# Nanobody mutations against an archaeal exosome protein

The target is an exosome protein, possibly a single domain, from unclassified Candidatus Bathyarchaeota.

Target sequence: MHEEKLIKTAEITVFAHATEDEEKVKQAIKRIAPYEHSFEEQRLSGHYEDPITLLKSKISKKKEASDLLSNIISKLSSLDRQTLLDELPNRVDPQGNLFLRLDKQKAFNGKITLHENDPIRIKFKFQLPHKADPSLTIREYIVNLEEDET

Starting nanobody, numbered sequentially rather than by an antibody scheme: QVQLVESGGGSVQAGGSLRLSCAASGYPGPMEVMGWFRQAPGKEREGVAALVTDQSITYYADSVKGRFTVSLDNAKNTVYLQMNSLKPEDTALYYCAASRDASGLVTRLIEGFYWGQGTQVTVSA

In silico complex, binder last:
Amino acid sequence: MHEEKLIKTAEITVFAHATEDEEKVKQAIKRIAPYEHSFEEQRLSGHYEDPITLLKSKISKKKEASDLLSNIISKLSSLDRQTLLDELPNRVDPQGNLFLRLDKQKAFNGKITLHENDPIRIKFKFQLPHKADPSLTIREYIVNLEEDET
Amino acid sequence: QVQLVESGGGSVQAGGSLRLSCAASGYPGPMEVMGWFRQAPGKEREGVAALVTDQSITYYADSVKGRFTVSLDNAKNTVYLQMNSLKPEDTALYYCAASRDASGLVTRLIEGFYWGQGTQVTVSA
């Protein structure tokens, strides 16, 4: 029996640009997170008035949010896992949110790769112990997921 | 703690220009979204302009499109608002805002935002 469910929710956010097929972008999300999605859509105007759609899906079931992070960690390359761990202080805020950026284009083929430009953004909201250091606590959580994989 | 420091507010006659700047500090990495909100006397705070910091996606309120330009110096974590062709209706307290959450492009999302103390812009007829 592992740690109690520390992850409360996950939120997935992605921009669909005017030149992109919005349904393909949703499919890329479903390849990474194969759960029921109710996408919220918000129309935005880009710098040159080009339309951009903000797609958002909230995963409110703790088990699904936990399974999503576990799946991501298990499918990242060894290099990407090390990069994530090394940069964790830059990816965790004081409120216990973990922010991941995944390659949107590779996600269409089911590949999970860290990527900084025009990514699929996933925010995991952790419920941390009182006065716990968020980065250290989340680091330990991720490391324990790796140990369970072996 | 993240701190947002605004500068560049002041008084100007209608038709004039002002340039606001806002520097974010207190995190080792950049925010996902930075931008500007404003609050006129007796009105609710409204989004003015914002951008996603890792790509050139921008948002402008309809009332400022074509007159205001938001820009970012990522190396300095500093966002700017160039305000041209100012109107008396632009008179407001202007707040810098930043978020680690890309949903911060929407003007109604206040949760998770860091806020500056505001800088006054006054446009005389």
């Amino acid at each position: 029996m592992h740690e109690e469910k520390l992850i409360k929710t996950a939120e997935i956010t992605v921009f669909a640009h005017a030149t992109e097929d919005e349904e393909k972008v949703k499919q890329a999300i479903k390849r990474i997170a194969p759960y029921e999605h109710s996408f919220e859509e918000q129309r935005l105007s880009g710098h040159y008035e080009d339309p951009i759609t903000l797609l958002k899906s909230k995963i409110s079931k703790k088990k699904e949010a936990s399974d999503l992070l576990s799946n991501i960690i298990s499918k990242l390359s060894s290099l990407d896992r090390q990069t994530l761990l090394d940069e964790l202080p830059n990816r965790v805020d004081p409120q216990g949110n973990l922010f991941l950026r995944l390659d949107k284009q590779k996600a269409f083929n089911g590949k999970i790769t860290l990527h900084e430009n025009d990514p699929i953004r996933i925010k995991f909201k952790f419920q941390l112990p009182h006065k716990a250091d968020p980065s250290l606590t989340i680091r330990e959580y991720i490391v324990n997921l790796e140990e369970d994989e072996t | 703690q993240v701190q947002l420091v605004e500068s560049g507010g002041g008084s100007v006659q209608a038709g004039g220009s002002l340039r606001l700047s806002c520097a974010a500090s207190g995190y080792p990495g950049p925010m996902e979204v930075m931008g500007w909100f404003r609050q006129a006397p007796g009105k609710e705070r409204e989004g003015v302009a914002a951008l996603v910091t890792d790509q050139s996606i921008t948002y402008y309120a309809d009332s400022v499109k074509g007159r205001f330009t938001v820009s970012l110096d990522n190396a300095k974590n500093t966002v700017y608002l160039q305000m041209n062709s100012l109107k008396p209706e632009d008179t407001a307290l202007y707040y810098c805002a930043a978020s680690r959450d890309a949903s911060g492009l929407v003007t109604r999302l206040i949760e998770g935002f860091y806020w500056g103390q505001g800088t006054q812009v006054t446009v005389s007829a």

All structures and binding effects described here are computed predictions, not experimental findings.

## Trial 1

The p.Gln55Leu/p.Ala102Gly/p.Ser103Ala variant's predicted affinity sinks below that of the starting nanobody, which remains the working design. Binder Ala102 originally rests against target Phe15 and Arg121, Ser103 grazes the target, and Gln55 has no steady partner. Glycine removes a contacting methyl group, but the variant cannot be placed reliably on the target, so the cause of the loss is unresolved.

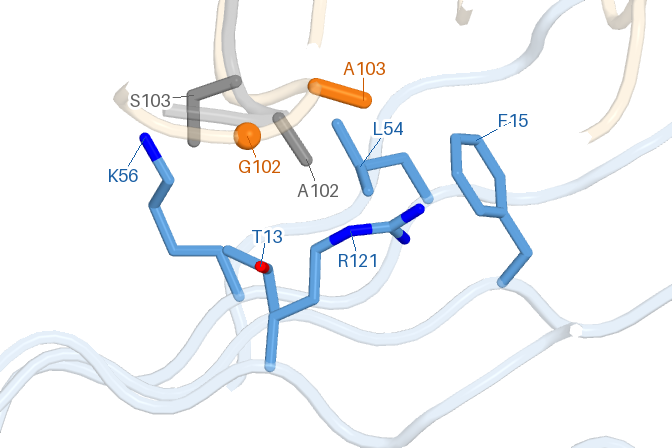
Binder p.Ser103Ala and p.Ala102Gly near target Thr13, Phe15, Lys56 and Arg121, with old side chains gray, new ones orange and target residues blue. In every panel, a dashed line is a polar contact in that particular model; the description keeps to bonds found in a majority of the models.

## Trial 2

With p.Pro28Val/p.Asp54Glu/p.Gln55Arg/p.Tyr114Leu, the modelled association seems to deteriorate. Of the replaced binder residues, only Asp54 has a firm contact, a salt bridge to target Arg121. Glutamate keeps the charge but reaches farther, and an arginine next to it might repel Arg121. Both ideas are tentative because the variant's position is uncertain.

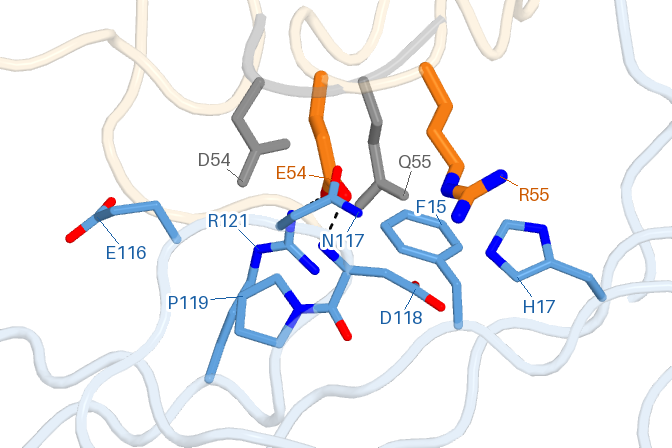
Binder p.Asp54Glu and p.Gln55Arg near target Phe15, His17, Asp118 and Arg121.

## Trial 3

The predicted outcome for p.Glu32Tyr/p.Gln55Lys/p.Thr58Tyr/p.Arg100Met, compared with the working design, is a loss. Beforehand, binder Glu32 forms salt bridges with target Arg101 and Arg121, and binder Arg100 hydrogen-bonds to the backbone of target Asn90. No dependable arrangement emerges afterward. Removing an acid from between arginines is a plausible cost, though it cannot be separated from the other mutations.

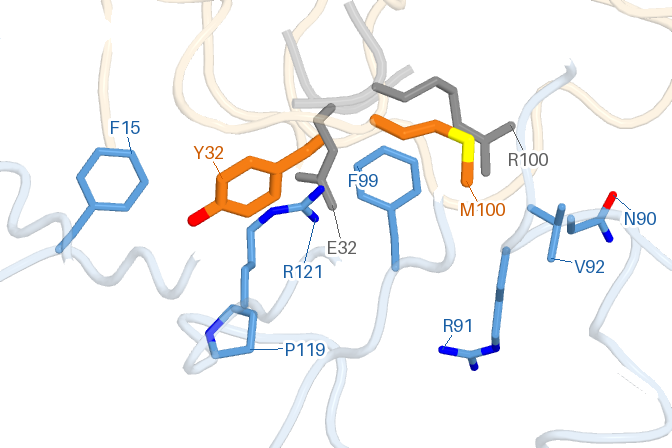
Binder p.Arg100Met and p.Glu32Tyr beside target Asn90, Arg91, Phe99 and Arg121.

## Trial 4

Carrying p.Arg100Leu/p.Leu109Asp, the nanobody is predicted to bind more tightly. Binder position 100 gives up its hydrogen bond to target Asn90, but leucine keeps the contact with target Phe99 and adds Arg91. A neutral, hydrophobic side chain may suit this aromatic and basic patch better than arginine does. Binder Asp109 has no steady partner. Elsewhere, binder Tyr27, Glu32 and Asp101 gain packing contacts, while Leu105 leaves target Phe15. Both mutations enter the working design.

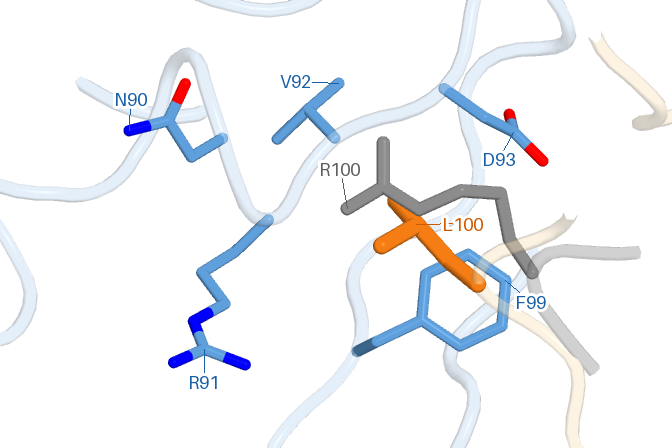
Binder p.Arg100Leu among target Asn90, Arg91, Val92, Asp93 and Phe99.

## Trial 5

The p.Glu32Asp/p.Ala102Tyr variant is, by prediction, likely a poorer binder than the working design. Binder Asp32 keeps the salt bridges but loses packing against target Arg101. Binder Tyr102 retains alanine's partners, adds target Thr13 and Leu54, and hydrogen-bonds to Arg121. These added contacts do not explain a loss, although the large ring may crowd a site that alanine fits comfortably.

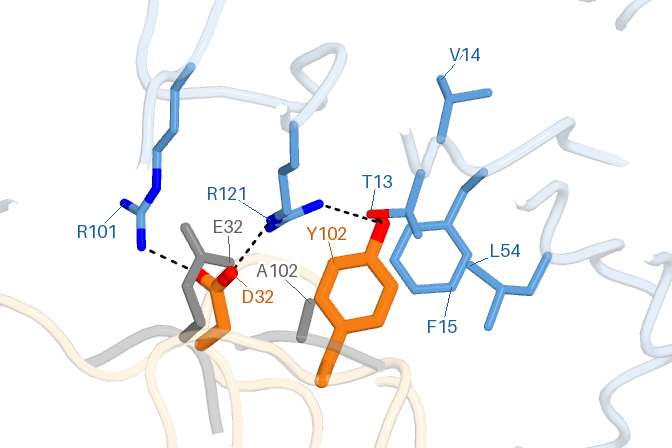
Binder p.Ala102Tyr and p.Glu32Asp with target Thr13, Phe15, Leu54, Arg101 and Arg121.

## Trial 6

Upon p.Glu32Asp/p.Val52Ile/p.Gln55Arg, the complex is expected to form less readily. Binder Asp32 here pairs with target Arg121 but not Arg101, and Ile52 meets target Phe15 as valine does. Binder Gln55, which in the working design lies against Phe15 and hydrogen-bonds to target Asp118, gives way to an arginine without a stable contact. The interactions lost at positions 32 and 55 may both contribute.

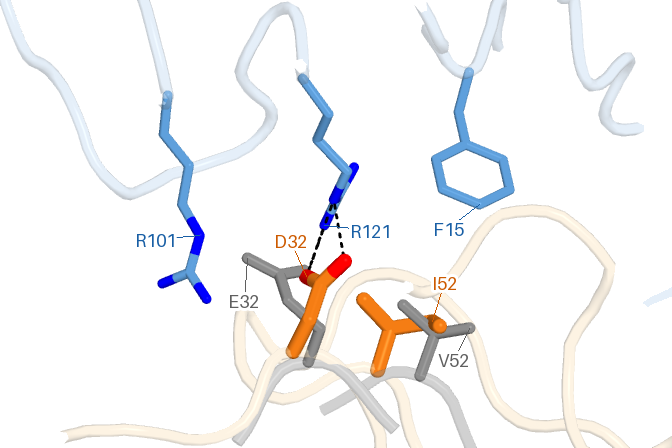
Binder p.Glu32Asp and p.Val52Ile near target Phe15, Arg101 and Arg121.

## Trial 7

The p.Ala102Gly/p.Tyr114Trp variant's computed affinity probably stays level with the working design's. Binder Trp114 extends its position's contact from target Pro94 to Asp93. However, binder Gly102 only skims target Phe15 and Arg121, and binder Glu32 loses its packing against Arg121. The larger ring may offset the missing methyl group. Neither mutation is kept.

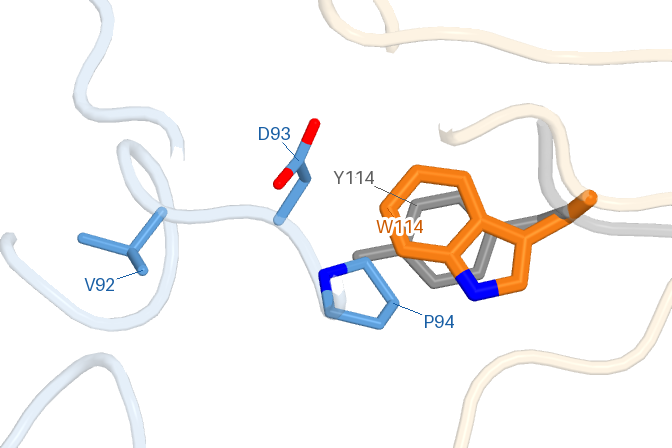
Binder p.Tyr114Trp beside target Val92, Asp93 and Pro94.

## Trial 8

With p.Pro30Ser/p.Ser103Ala, the modelled association seems to improve. Binder Ser30, like proline, only brushes target Arg101. Binder Ala103 loses serine's hydrogen bond to target Lys56 and lightly touches Thr13. The contacts do not account for the gain, which might instead reflect altered loop conformations. Both mutations are carried forward.

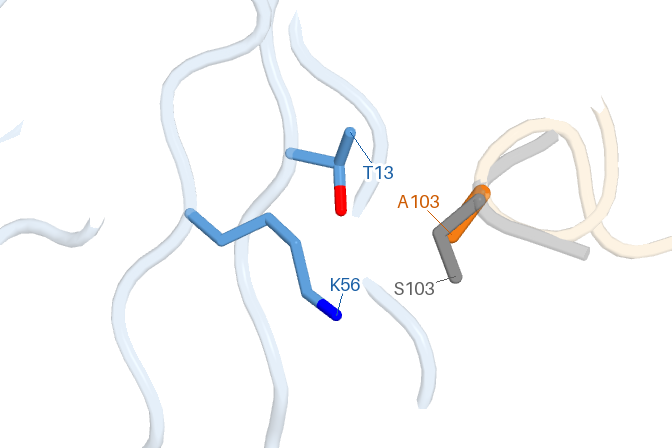
Binder p.Ser103Ala near target Thr13 and Lys56.

## Trial 9

For p.Asp54Gly/p.Leu100Ile, the predicted outcome against the working design is a loss. Binder Ile100 keeps leucine's partners and adds a backbone hydrogen bond to target Arg101, while Gly54 sheds most of aspartate's already light contacts. Binder Asp101 moves away from target Glu11 but loses its salt bridge to Lys123, and binder Asp109 approaches the like-charged Glu11. Poorer charge pairing may outweigh the gains.

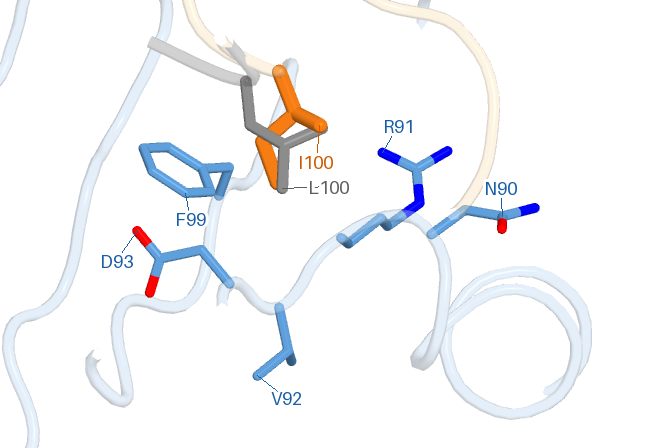
Binder p.Leu100Ile among target Arg91, Val92, Asp93 and Phe99.

## Trial 10

Carrying p.Ile57Leu/p.Asp101Leu/p.Val106Tyr, the nanobody is predicted to bind far more loosely. In the working design, binder Ile57 sits against target Phe15 and Ile52, Val106 against target Gln42 and Leu44, and Asp101 pairs with target Lys123. The variant has no reliable placement. Leu101 cannot form that salt bridge, and the other mutations reshape established packing, so any of them could contribute.

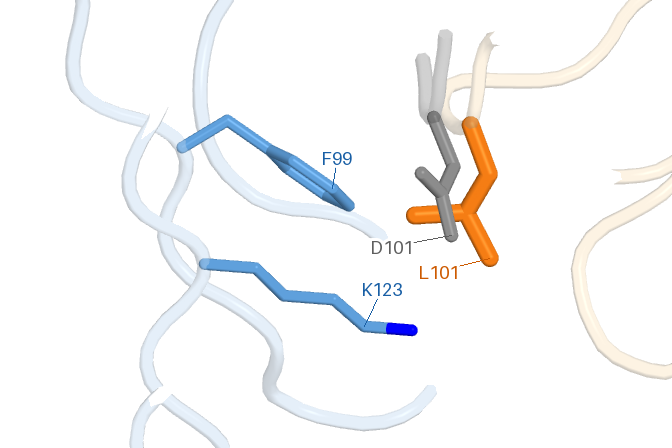
Binder p.Asp101Leu near target Phe99 and Lys123, with the variant superimposed on the earlier design's pose.

## Trial 11

The p.Glu32Asp/p.Val52Leu/p.Gln55Leu/p.Val106Thr variant is, as modelled, likely a better binder than the working design. Binder positions 52 and 55, largely disengaged just beforehand, now make firm contacts: Leu52 with target Phe15 and Arg121, and Leu55 with target His17 and Asp118. Binder Asp32 preserves the salt bridges, Ser30 gains a backbone hydrogen bond to target Arg101, and Thr106 makes lighter contact than valine. Fuller coverage of the target's aromatic residues is a plausible, unisolated source of the gain. All four mutations are kept.

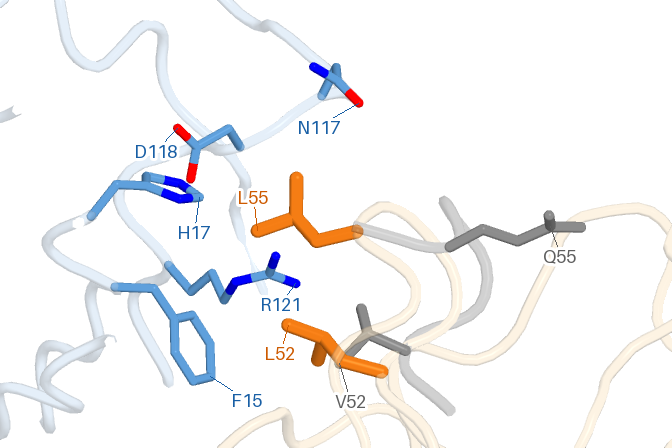
Binder p.Gln55Leu and p.Val52Leu with target Phe15, His17, Asp118 and Arg121.

## Trial 12

Upon p.Tyr27Phe/p.Gly112Arg, the complex is expected to form less readily. Without its hydroxyl, binder residue 27 loses both its hydrogen bond and its packing with target Asn90. Binder Arg112 brings positive charge close to target Lys123, and binder Glu111 loses its salt bridge to target Lys125. Lost polar contacts and added repulsion could each be responsible.

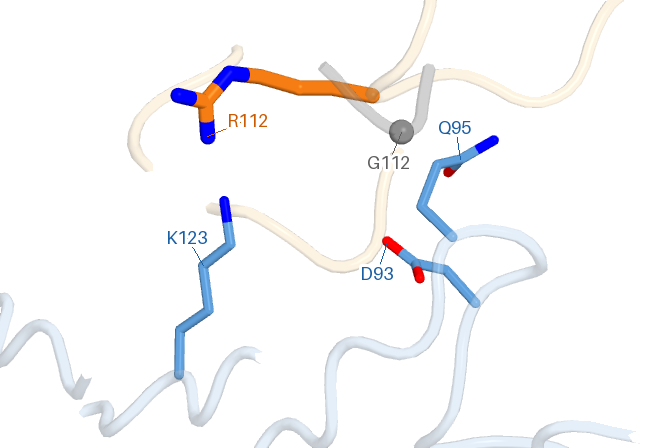
Binder p.Gly112Arg near target Asp93, Gln95 and Lys123.

## Trial 13

The p.Asp32Asn/p.Asp54Ala/p.Gly112Leu variant's predicted affinity sinks far below the working design's. Before mutation, binder Asp32 pairs with target Arg101 and Arg121, while binder Asp54 pairs with Arg121 and hydrogen-bonds to the backbone of target Asp118. The variant's binding geometry is unresolved. Neutralizing both acids probably leaves the arginines without charge partners, although leucine at 112 may also matter.

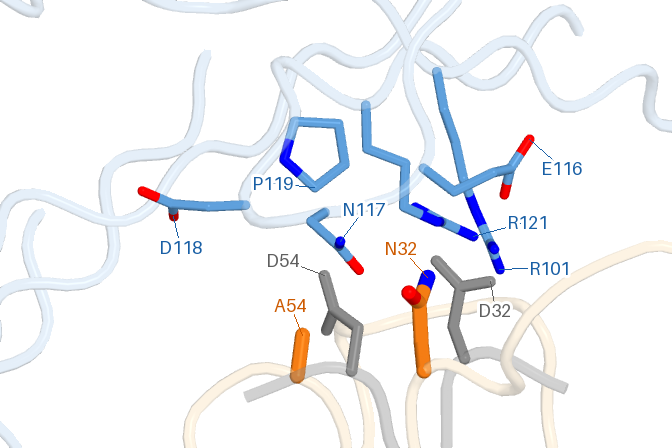
Binder p.Asp54Ala and p.Asp32Asn beside target Arg101, Asp118 and Arg121.

## Trial 14

With p.Gly104Ala/p.Glu111Arg/p.Gly112Tyr, the computed association seems to improve. Binder residue 111 exchanges salt bridges with target Lys123 and Lys125 for one with Glu11, despite now lying near the like-charged Lys56 and Lys123. Binder Ala104 and Tyr112 make no lasting contact, but replacing glycines may stiffen their loop, CDR3. Binder Thr106 also gains a hydrogen bond to target Gln42, and Leu55 reaches target Phe15. The three mutations join the working design, their separate effects unknown.

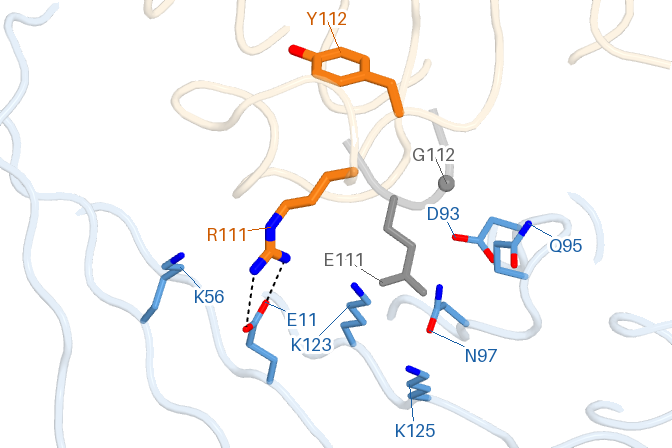
Binder p.Glu111Arg and p.Gly112Tyr near target Glu11, Lys56, Lys123 and Lys125.

## Trial 15

The predicted outcome for p.Asp101Phe/p.Ala102Tyr, relative to the working design, is a large loss. The mutations remove the binder acid that pairs with target Lys123 and put a bulky ring where alanine meets target Phe15 and Arg121. Lost charge pairing and crowding are reasonable explanations, but there is no trustworthy model of the complex to distinguish them.

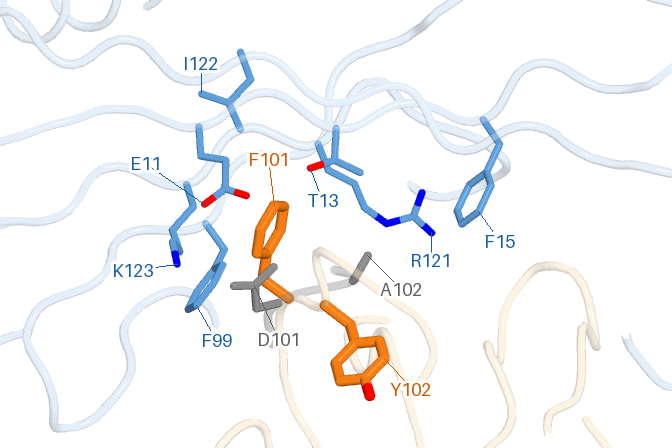
Binder p.Asp101Phe and p.Ala102Tyr with target Phe15, Phe99, Arg121 and Lys123.

## What the target favors

The best design comes from trial 14 and is predicted to bind far better than the starting nanobody, with a confidently modelled interface.

Final sequence: QVQLVESGGGSVQAGGSLRLSCAASGYPGSMDVMGWFRQAPGKEREGVAALLTDLSITYYADSVKGRFTVSLDNAKNTVYLQMNSLKPEDTALYYCAASLDAAALTTRDIRYFYWGQGTQVTVSA

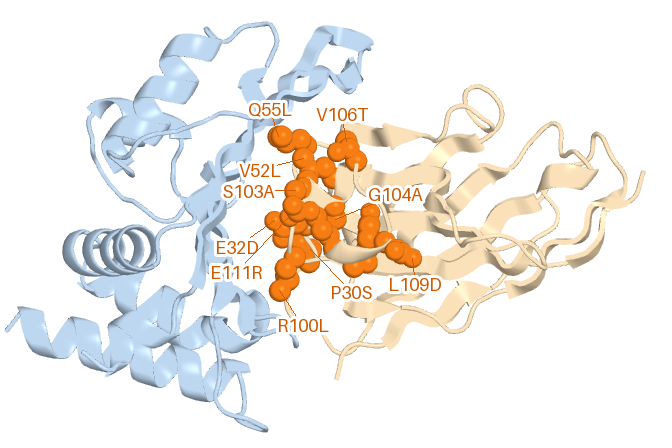
The whole final complex, with the target pale blue, the binder pale orange and side chains that differ from the start as orange spheres.

Every trial combines mutations, so preferences at single positions are inferences. Most consistently, the predictions favor binder acids facing the target's basic residues: Asp32 against Arg91, Arg101 and Arg121, Asp54 against Arg121, and Asp101 against Lys123. Glutamate also serves at position 32.

They also favor aliphatic side chains around target Phe15, supplied by binder Leu52, Leu55, Ile57, Leu105 and the small Ala102, along with binder Leu100 against target Phe99. Around this core, binder Tyr27 and Thr106 offer hydrogen bonds to target Asn90 and Gln42, and the rings of binder Phe113 and Tyr114 cover target Pro94.

The predictions disfavor variants that remove the acid at binder position 32, 54 or 101, place tyrosine at 102, or put a basic residue at 55. Positive charge near target Lys123 appears best avoided unless it finds an acidic partner, as binder Arg111 does in target Glu11.